The target was a phage-related protein: MKIELKIIEYVADFLNDLPAELYARCVKKLKLFEEYGFFLTNTDLKKINKNLWELRTKNTRILMGKTGDTIWAVHAFYKKTNKTPKKEIDLAGKRLEKLKK

The starting antibody Fv, numbered sequentially along each chain, was: VH: DVQLQESGPSLVKPSQTLSLTCSVTGDSIANNSWSWIRKFPGNRLEYMGYVDDEDDTNYNPSLKSRISITRDTSKNQYYLDLNSVTTEDTATYYCANDDLDYWGQGTLVTVSA VL: DIVLTQSPATLSVTPGNSVSLSCRASQSVLSLLHWYQQKSHESPRLLIKFASQLESGIPSRFSGSGSGTDFTLSINSVETEDFGMYFCQQSSNNQITFGGGTKLEIK

A model of the two together, with the target as the first chain:
């Protein structure tokens, strides 16, 4: 059940700019998703809409979408509010649609 | 280290609402998910549900019509309300974190007339 | 609706001997299966996470194995402090359930 996960350059750059502790948390969560995929509970992985999922750490959110058999991390941001702002969701959606082309 | 402590009544009458509080120290509840679990006489454990850092909840389907889990981040507490209890709700109630590696000590609640 | 069936319900053992406890899931949970110990008047204590990962502070005589539907907790050379209840717990498909438990008692 191993997930093929890929990360766009924007997300890689975001992760590389994180403080080391936050970076480690994100890497750990990405590995957990690669291993267990959609078997994870909502504490780790929430469905945002029909096309997007949100991988969750204490301090960050990573938005992911499916293209074919591959899951792409297309956006990442610091958790600042209780709910993911619409602007973050819209940006992730646009990036995901670009990948399908 | 995270510490959790349950509090509330030890005796509740049938048809009433069982209300419990979990007080958390050593970390803020604002950034994690928090669970309630109960152990029945006879040592059967039941996962009841959780509330997450966005106030979204996930409840055991067998309890969904009766359960409410809420939180108050200003007090660093979260709560269990279980409506319309019967004697079958007699159990030791535990609060725990999302990974279920930190648990409170548990509180026995008896439902009896 | 994932049911975890633990066997045996009770296991009597002389300290120094080794035992294996079984947990079987009604459908695959991959390796999202965890083991807890609970002694009288104590809260559950996490022993093994993700089928085989020993929790920090747990003695190395404990080990876990299995994936999918069949899981085993092994205790090598049981000590007197090991007697109590053992539960498996699964966390797959946004559904958290516990097994019925195995009581480990002195023979």
């Amino acid at each position: 059940m191993k997930i093929e996960l890929k990360i766009i350059e924007y997300v890689a750059d975001f992760l590389n700019d994180l403080p080391a502790e936050l970076y480690a948390r994100c890497v750990k969560k990405l590995k957990l998703f690669e291993e267990y995929g959609f078997f994870l509970t909502n504490t780790d992985l929430k469905k945002i809409n029909k096309n997007l999922w949100e991988l969750r750490t204490k301090n960050t959110r990573i938005l992911m979408g499916k293209t074919g058999d591959t899951i792409w991390a297309v956006h990442a941001f610091y958790k600042k509010t209780n709910k993911t702002p619409k602007k973050e969701i819209d940006l992730a959606g646009k990036r995901l649609e670009k990948l399908k082309k | 280290d995270v510490q959790l402590q349950e509090s509330g009544p030890s005796l509740v009458k049938p048809s009433q609402t069982l209300s419990l509080t979990c007080s958390v120290t050593g970390d803020s509840i604002a950034n994690n998910s928090w669970s309630w679990i109960r152990k029945f006489p006879g040592n059967r454990l039941e996962y009841m549900g959780y509330v997450d850092d966005e106030d979204d909840t996930n409840y055991n389907p067998s309890l969904k019509s009766r359960i409410s889990i809420t939180r108050d981040t200003s007090k660093n507490q979260y709560y269990l309300d279980l409506n319309s209890v019967t004697t079958e709700d007699t159990a030791t109630y535990y609060c725990a974190n999302d990974d279920l590696d930190y648990w409170g000590q548990g509180t026995l609640v008896t439902v009896s007339a | 609706d994932i049911v975890l069936t633990q066997s045996p319900a009770t296991l009597s053992v002389t300290p120094g001997n080794s035992v294996s406890l079984s947990c079987r899931a009604s459908q695959s949970v991959l390796s999202l299966l965890h083991w807890y110990q609970q002694k009288s008047h104590e809260s559950p204590r996490l022993l093994i996470k993700f089928a085989s990962q020993l929790e920090s502070g747990i003695p190395s005589r404990f080990s876990g194995s299995g994936s999918g539907t069949d899981f085993t907790l092994s205790i090598n050379s049981v000590e007197t402090e090991d007697f109590g209840m053992y539960f498996c717990q699964q966390s797959s498909n946004n559904q958290i359930t516990f097994g019925g438990g195995t009581k480990l008692e002195i023979k």

All structures and outcomes below were computed predictions, and none was measured in the lab.

The first variant combined heavy-chain A30->Y and D53->H. A30 only grazed target K79, whereas D53 lay against K79 and formed salt bridges with target R56, R61 and K79. Following these mutations, the binder was predicted to bind far more weakly than the starting design, which remained the reference. No binding pose could be placed reliably. Losing a negative charge among basic residues was a plausible cause, though the bulky tyrosine may also have contributed.

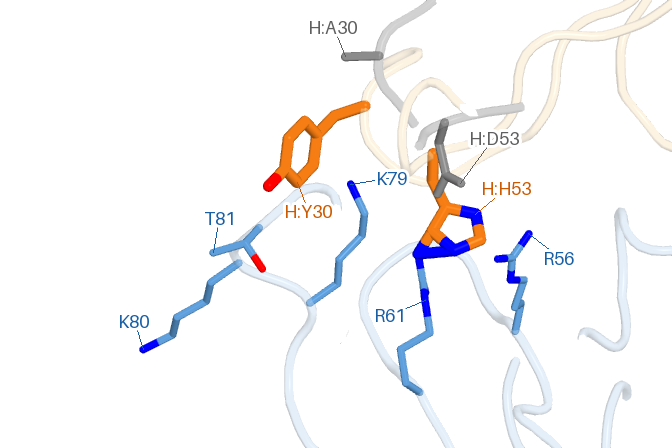
Heavy-chain D53->H and A30->Y are shown with target R56, R61 and K79, with old side chains in gray, new ones in orange and target residues in blue. These views use one predicted model apiece and draw its polar contacts as dashes; only those that persist from model to model count as bonds in the text.

Next came heavy-chain Y50->D and light-chain N93->K. Y50 rested on target T43, and N93 lay against target F39, with a hydrogen bond between their backbones. For predicted binding, the pair was neutral and was not kept. D50 made no lasting contact, K93 preserved the F39 interactions, and heavy-chain N31 gained a hydrogen bond to target K79. The backbone bond probably survived because it needed no particular side chain.

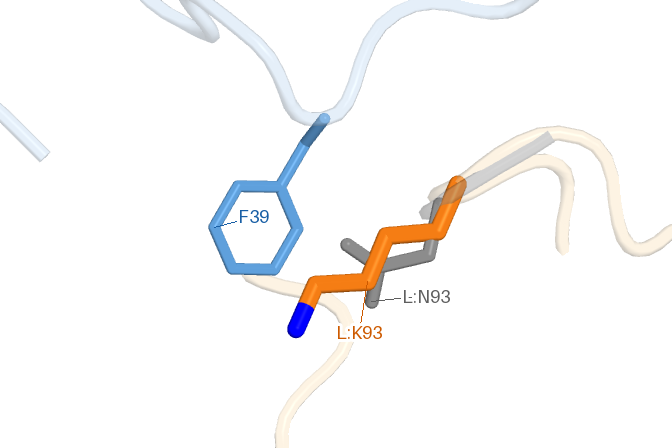
Light-chain N93->K is shown with target F39.

Heavy-chain D53->A, made alone, removed the carboxylate that paired with target R56, R61 and K79. With this mutation, predicted affinity fell below that of the reference, and the pose became uncertain. Since alanine added no bulk, the result suggested that the aspartate's salt bridges helped anchor the binder.

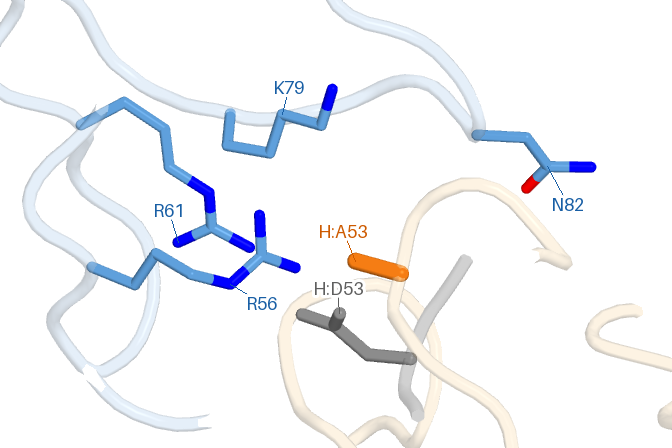
Heavy-chain D53->A is shown with target R56, R61, K79 and N82.

Another variant carried heavy-chain D53->E and D56->Y with light-chain S31->Y. D53 sat in the basic cluster, D56 formed salt bridges with target K46 and K83, and S31 touched target Y36. The combination was flagged as probably much looser than the reference, with no dependable pose. Glutamate kept the charge but may have reached too far. The lost D56 charge or the added aromatic rings could equally have been responsible.

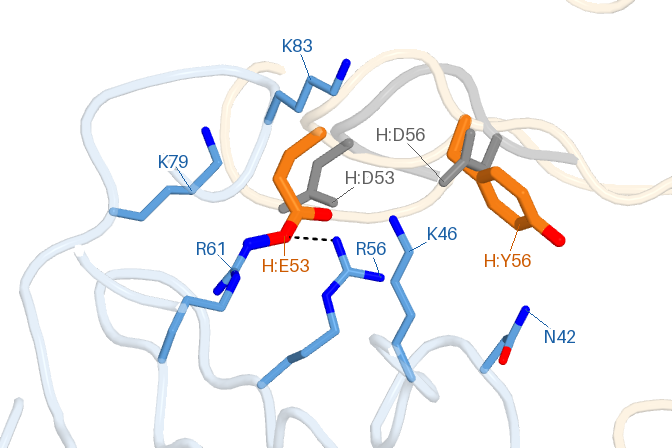
Heavy-chain D53->E and D56->Y are shown with target K46, R56, R61, K79 and K83.

Heavy-chain A30->M and D52->S replaced the alanine that grazed target K79 and an aspartate that paired with target K46. The modelled interface was likely far worse than that of the reference, and its geometry was unresolved. Serine could not offset the lysine's charge, which offered one explanation, but the methionine's effect could not be separated out.

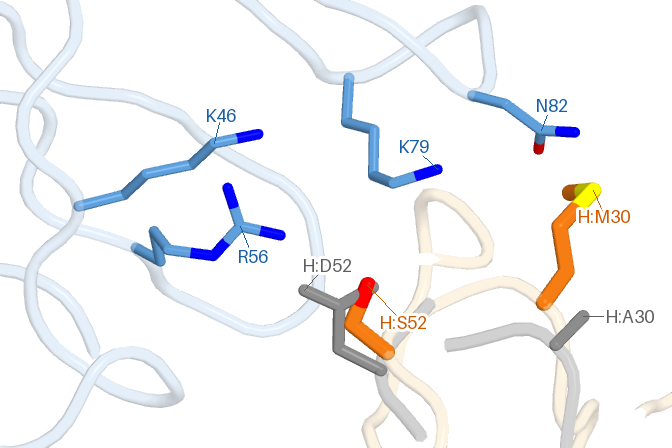
Heavy-chain A30->M and D52->S are shown with target K46, R56 and K79.

Heavy-chain D53->Q put a neutral amide in place of the acid facing target R56, R61 and K79, while light-chain S92->F enlarged a residue lying against target F39. Following these mutations, the binder was expected to bind much more weakly than the reference, and no trustworthy pose emerged. Phenylalanine may have crowded F39, but every variant that replaced D53 had lost ground, consistent with a need for both aspartate's charge and its length.

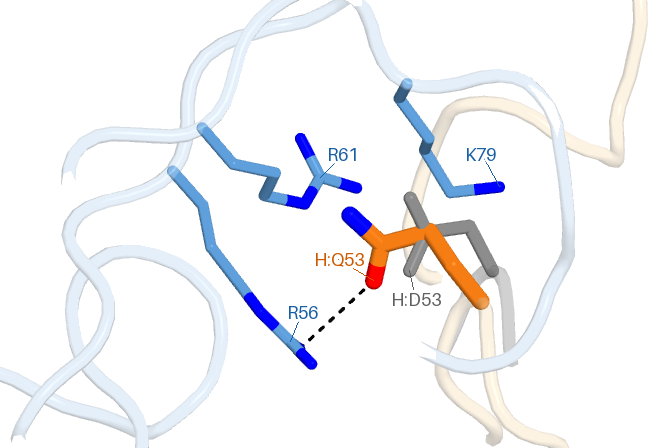
Heavy-chain D53->Q is shown with target R56, R61 and K79.

Heavy-chain Y50->F removed the hydroxyl from the ring resting on target T43. For computed binding, this was neutral, and the reference stayed unchanged. F50 contacted target N42 and T43, and heavy-chain N31 again formed a hydrogen bond with target K79. The hydroxyl therefore seemed dispensable.

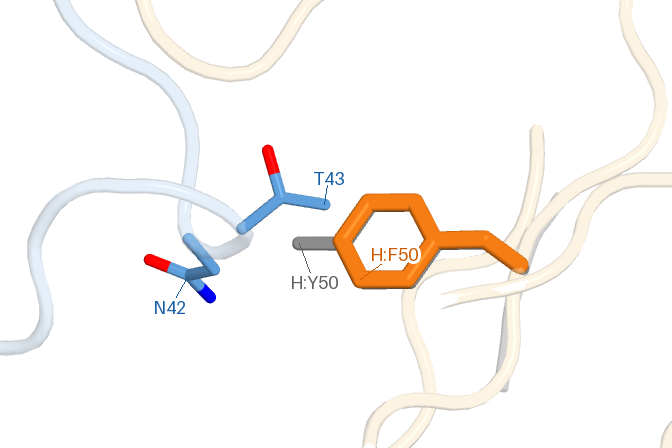
Heavy-chain Y50->F is shown with target N42 and T43.

Light-chain S91->D added an acid in CDR-L3, where serine only brushed target F39 and T41. Through this mutation, predicted affinity rose, and the variant became the reference. D91 made the same marginal contacts. The hydrogen bond between heavy-chain N31 and target K79 appeared too, but neutral variants had shared it, so contacts did not explain the gain. Longer-range attraction to the basic site was one possibility.

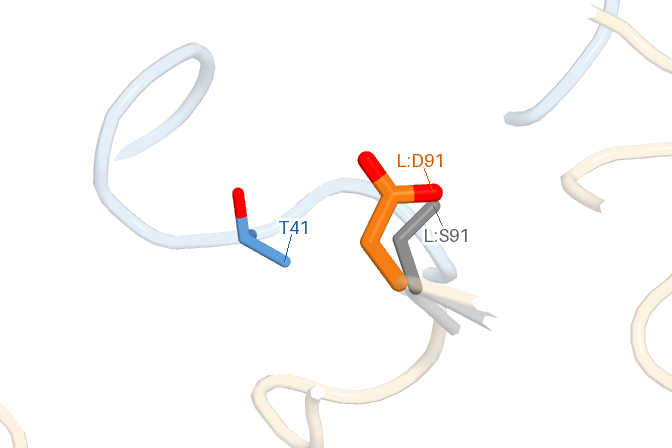
Light-chain S91->D is shown with target T41.

On that background came heavy-chain D98->N and light-chain N93->L. D98, in CDR-H3, scarcely reached target T43, while N93 lay on target F39 and bonded to its backbone. The pair was flagged as probably tighter than the reference, and both were carried forward. N98 settled against T43 with a hydrogen bond, and L93 retained the F39 interactions. The amide may have suited the threonine hydroxyl, and leucine the nonpolar ring, but neither mutation was tested alone.

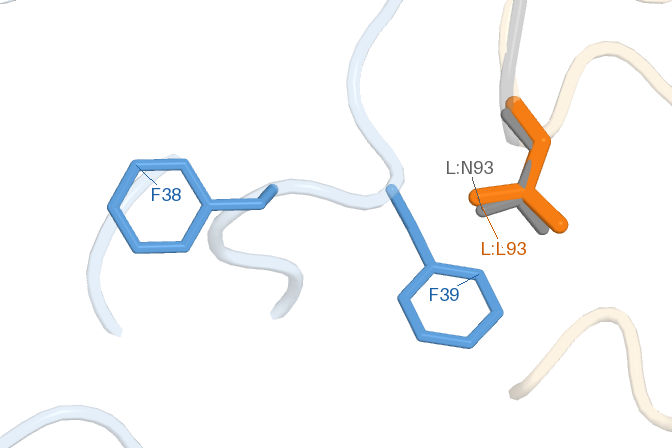
Light-chain N93->L is shown with target F38 and F39.

Heavy-chain N32->D and S33->A changed neighbors in CDR-H1. N32 had no persistent target contact, and S33 sat against target T43. The modelled interface was likely better than that of the reference, so this variant replaced it. D32 still had no stable partner, and A33 only skimmed T43, leaving the gain unexplained by contacts. As with light-chain D91, the added negative charge might have acted at a distance.

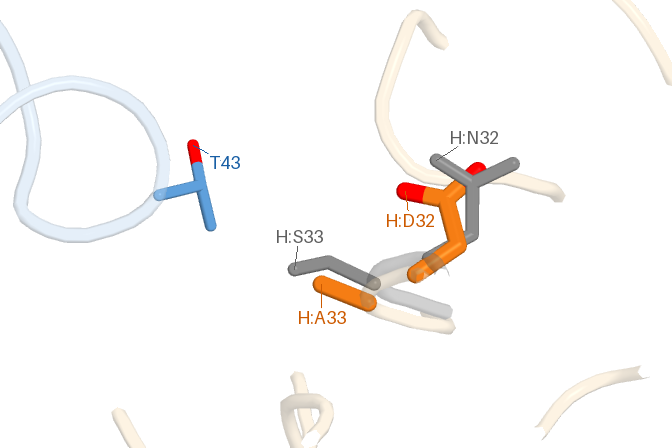
Heavy-chain S33->A and N32->D are shown with target T43.

Light-chain S92->A and I96->Y altered a serine lying on target F39 and an isoleucine that hardly met target T41. Following these mutations, the binder was predicted to bind about as strongly as before, and the reference was retained. Y96 pressed against T41 and formed a hydrogen bond with it, A92 nearly lost touch with F39, and light-chain K49 no longer sat near the like-charged target K28. Gains and losses may have cancelled, or each may have been small.

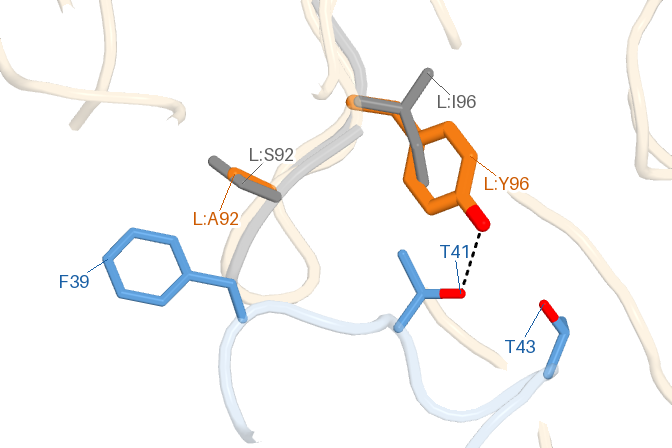
Light-chain I96->Y and S92->A are shown with target F39, T41 and T43.

Heavy-chain N31->D was then combined with light-chain S31->T and S92->A. N31 leaned on target K58 and hydrogen-bonded to target K79, while S31 and S92 touched target Y36 and F39, respectively. For predicted binding, the set was beneficial, and it became the reference. Heavy-chain D31 kept the K58 contact and formed a salt bridge with K79, light-chain T31 hydrogen-bonded to Y36, and A92 only brushed F39. Heavy-chain E54 also gained packing against target K83, and light-chain K49 again lay clear of target K28. The new charge pair was a plausible contributor, although the credit belonged to the set as a whole.

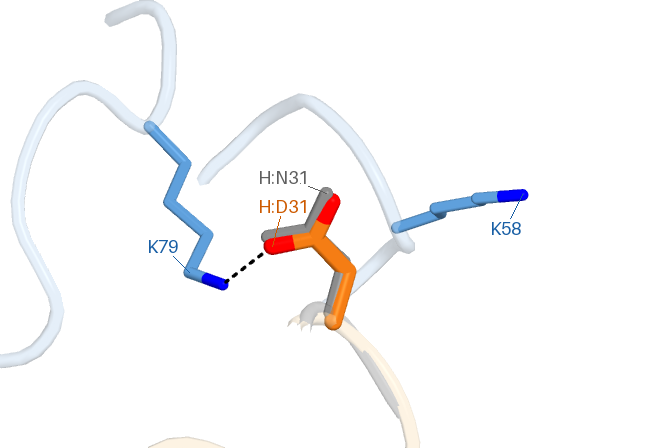
Heavy-chain N31->D is shown with target K58 and K79.

The next variant carried heavy-chain D31->E and Y50->H with light-chain L93->Y. D31 touched target K58 and paired with target K79, Y50 rested on target T43, and L93 engaged target F39. With these mutations, predicted affinity fell far below that of the reference. E31 kept the K58 contact but lost the salt bridge, and Y93 preserved the F39 interactions. H50 stayed on T43 and hydrogen-bonded to target N42, while light-chain N94 lost a hydrogen bond to N42 and its packing on target T41. The longer acid may have been misaligned, and histidine may have competed with N94.

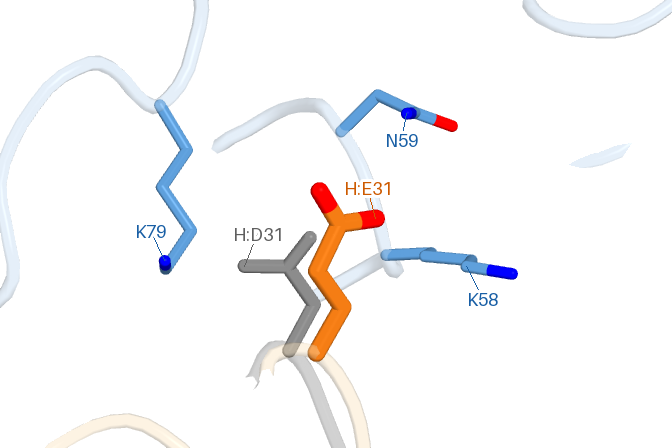
Heavy-chain D31->E is shown with target K58, N59 and K79.

Heavy-chain E54->S was tried with light-chain T31->A and L93->F. The glutamate formed salt bridges with target K46 and R56 and lay against target N82 and K83, though close to the target's own E54. T31 hydrogen-bonded to target Y36, and L93 sat on target F39. This variant was flagged as probably far looser than the reference. S54 made hydrogen bonds to R56 and the N82 backbone, A31 touched Y36 without a hydrogen bond, and F93 kept the F39 interactions. The lost salt bridges, perhaps with the lost Y36 bond, likely outweighed any relief of repulsion between the glutamates.

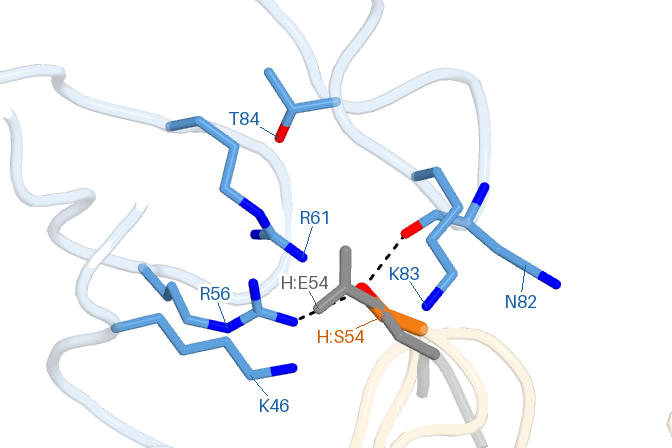
Heavy-chain E54->S is shown with target K46, R56, N82 and K83.

Light-chain L30->Y replaced a CDR-L1 leucine nestled against target Y36 and F39. The modelled interface was likely much worse than that of the reference. Y30 still touched both rings, reached target M1 and E35, and hydrogen-bonded to the M1 backbone. These wider contacts did not explain the decline. Possibly the larger, more polar side chain fitted the aromatic patch less comfortably.

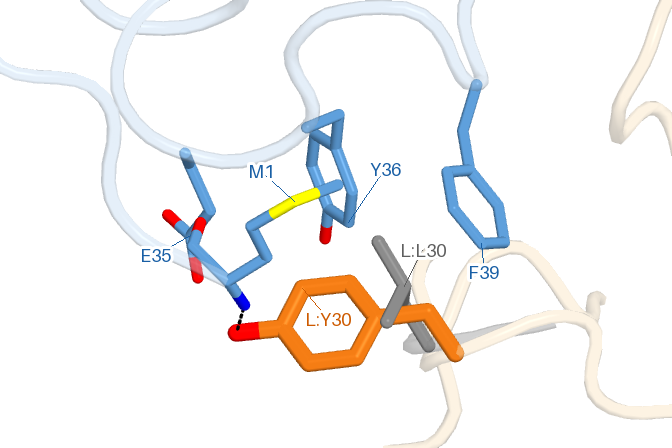
Light-chain L30->Y is shown with target M1, E35, Y36 and F39.

Heavy-chain D52->A removed a CDR-H2 carboxylate that paired with target K46. For predicted binding, this was strongly detrimental relative to the reference. A52 had no lasting target contact, and heavy-chain D56 also lost its salt bridge with target K83. D52 thus appeared both to hold K46 and to help position its loop, consistent with the earlier variant that had serine here.

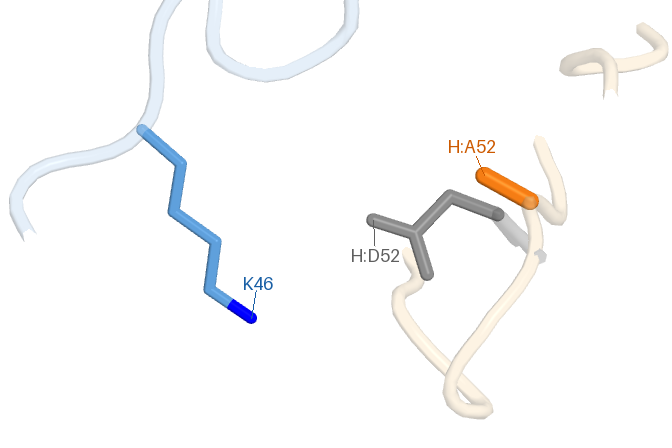
Heavy-chain D52->A is shown with target K46.

The best design overall carried heavy-chain N31->D, N32->D, S33->A and D98->N, with light-chain S31->T, S91->D, S92->A and N93->L. It was predicted to bind far better than the starting design, and its interface was modelled with confidence.

Its sequence was: VH: DVQLQESGPSLVKPSQTLSLTCSVTGDSIADDAWSWIRKFPGNRLEYMGYVDDEDDTNYNPSLKSRISITRDTSKNQYYLDLNSVTTEDTATYYCANNDLDYWGQGTLVTVSA VL: DIVLTQSPATLSVTPGNSVSLSCRASQSVLTLLHWYQQKSHESPRLLIKFASQLESGIPSRFSGSGSGTDFTLSINSVETEDFGMYFCQQDALNQITFGGGTKLEIK

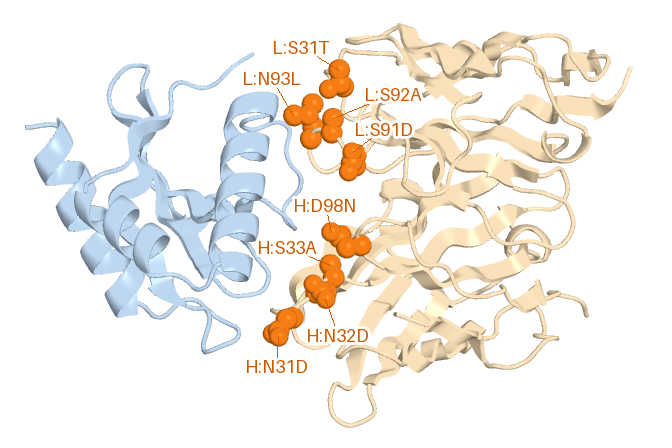
The final complex is shown with the target in pale blue, the binder in pale orange and side chains that differ from the start as orange spheres.

Above all, the predictions favored an acidic heavy-chain surface facing target K46, R56, K58, R61, K79 and K83. Heavy-chain D27, D31, D52, D53, E54 and D56 supplied the salt bridges, with single mutations giving the clearest support for D52 and D53. Around target T41, N42 and T43, the favored design used hydrogen-bonding amides at heavy-chain N98 and light-chain N94, while heavy-chain position 50 accepted tyrosine or phenylalanine. Aspartate at light-chain position 91 helped despite little direct contact.

Against target Y36 and F39, the favored design kept nonpolar light-chain L30, L32, F50 and L93, with a hydroxyl at light-chain T31 and a backbone hydrogen bond from L93. The predictions argued against removing the CDR-H2 acids or enlarging light-chain L30 to tyrosine. Lengthening heavy-chain D31 or D53 to glutamate and adding bulk at heavy-chain A30 also looked unfavorable, although those changes were seen only in combination with others.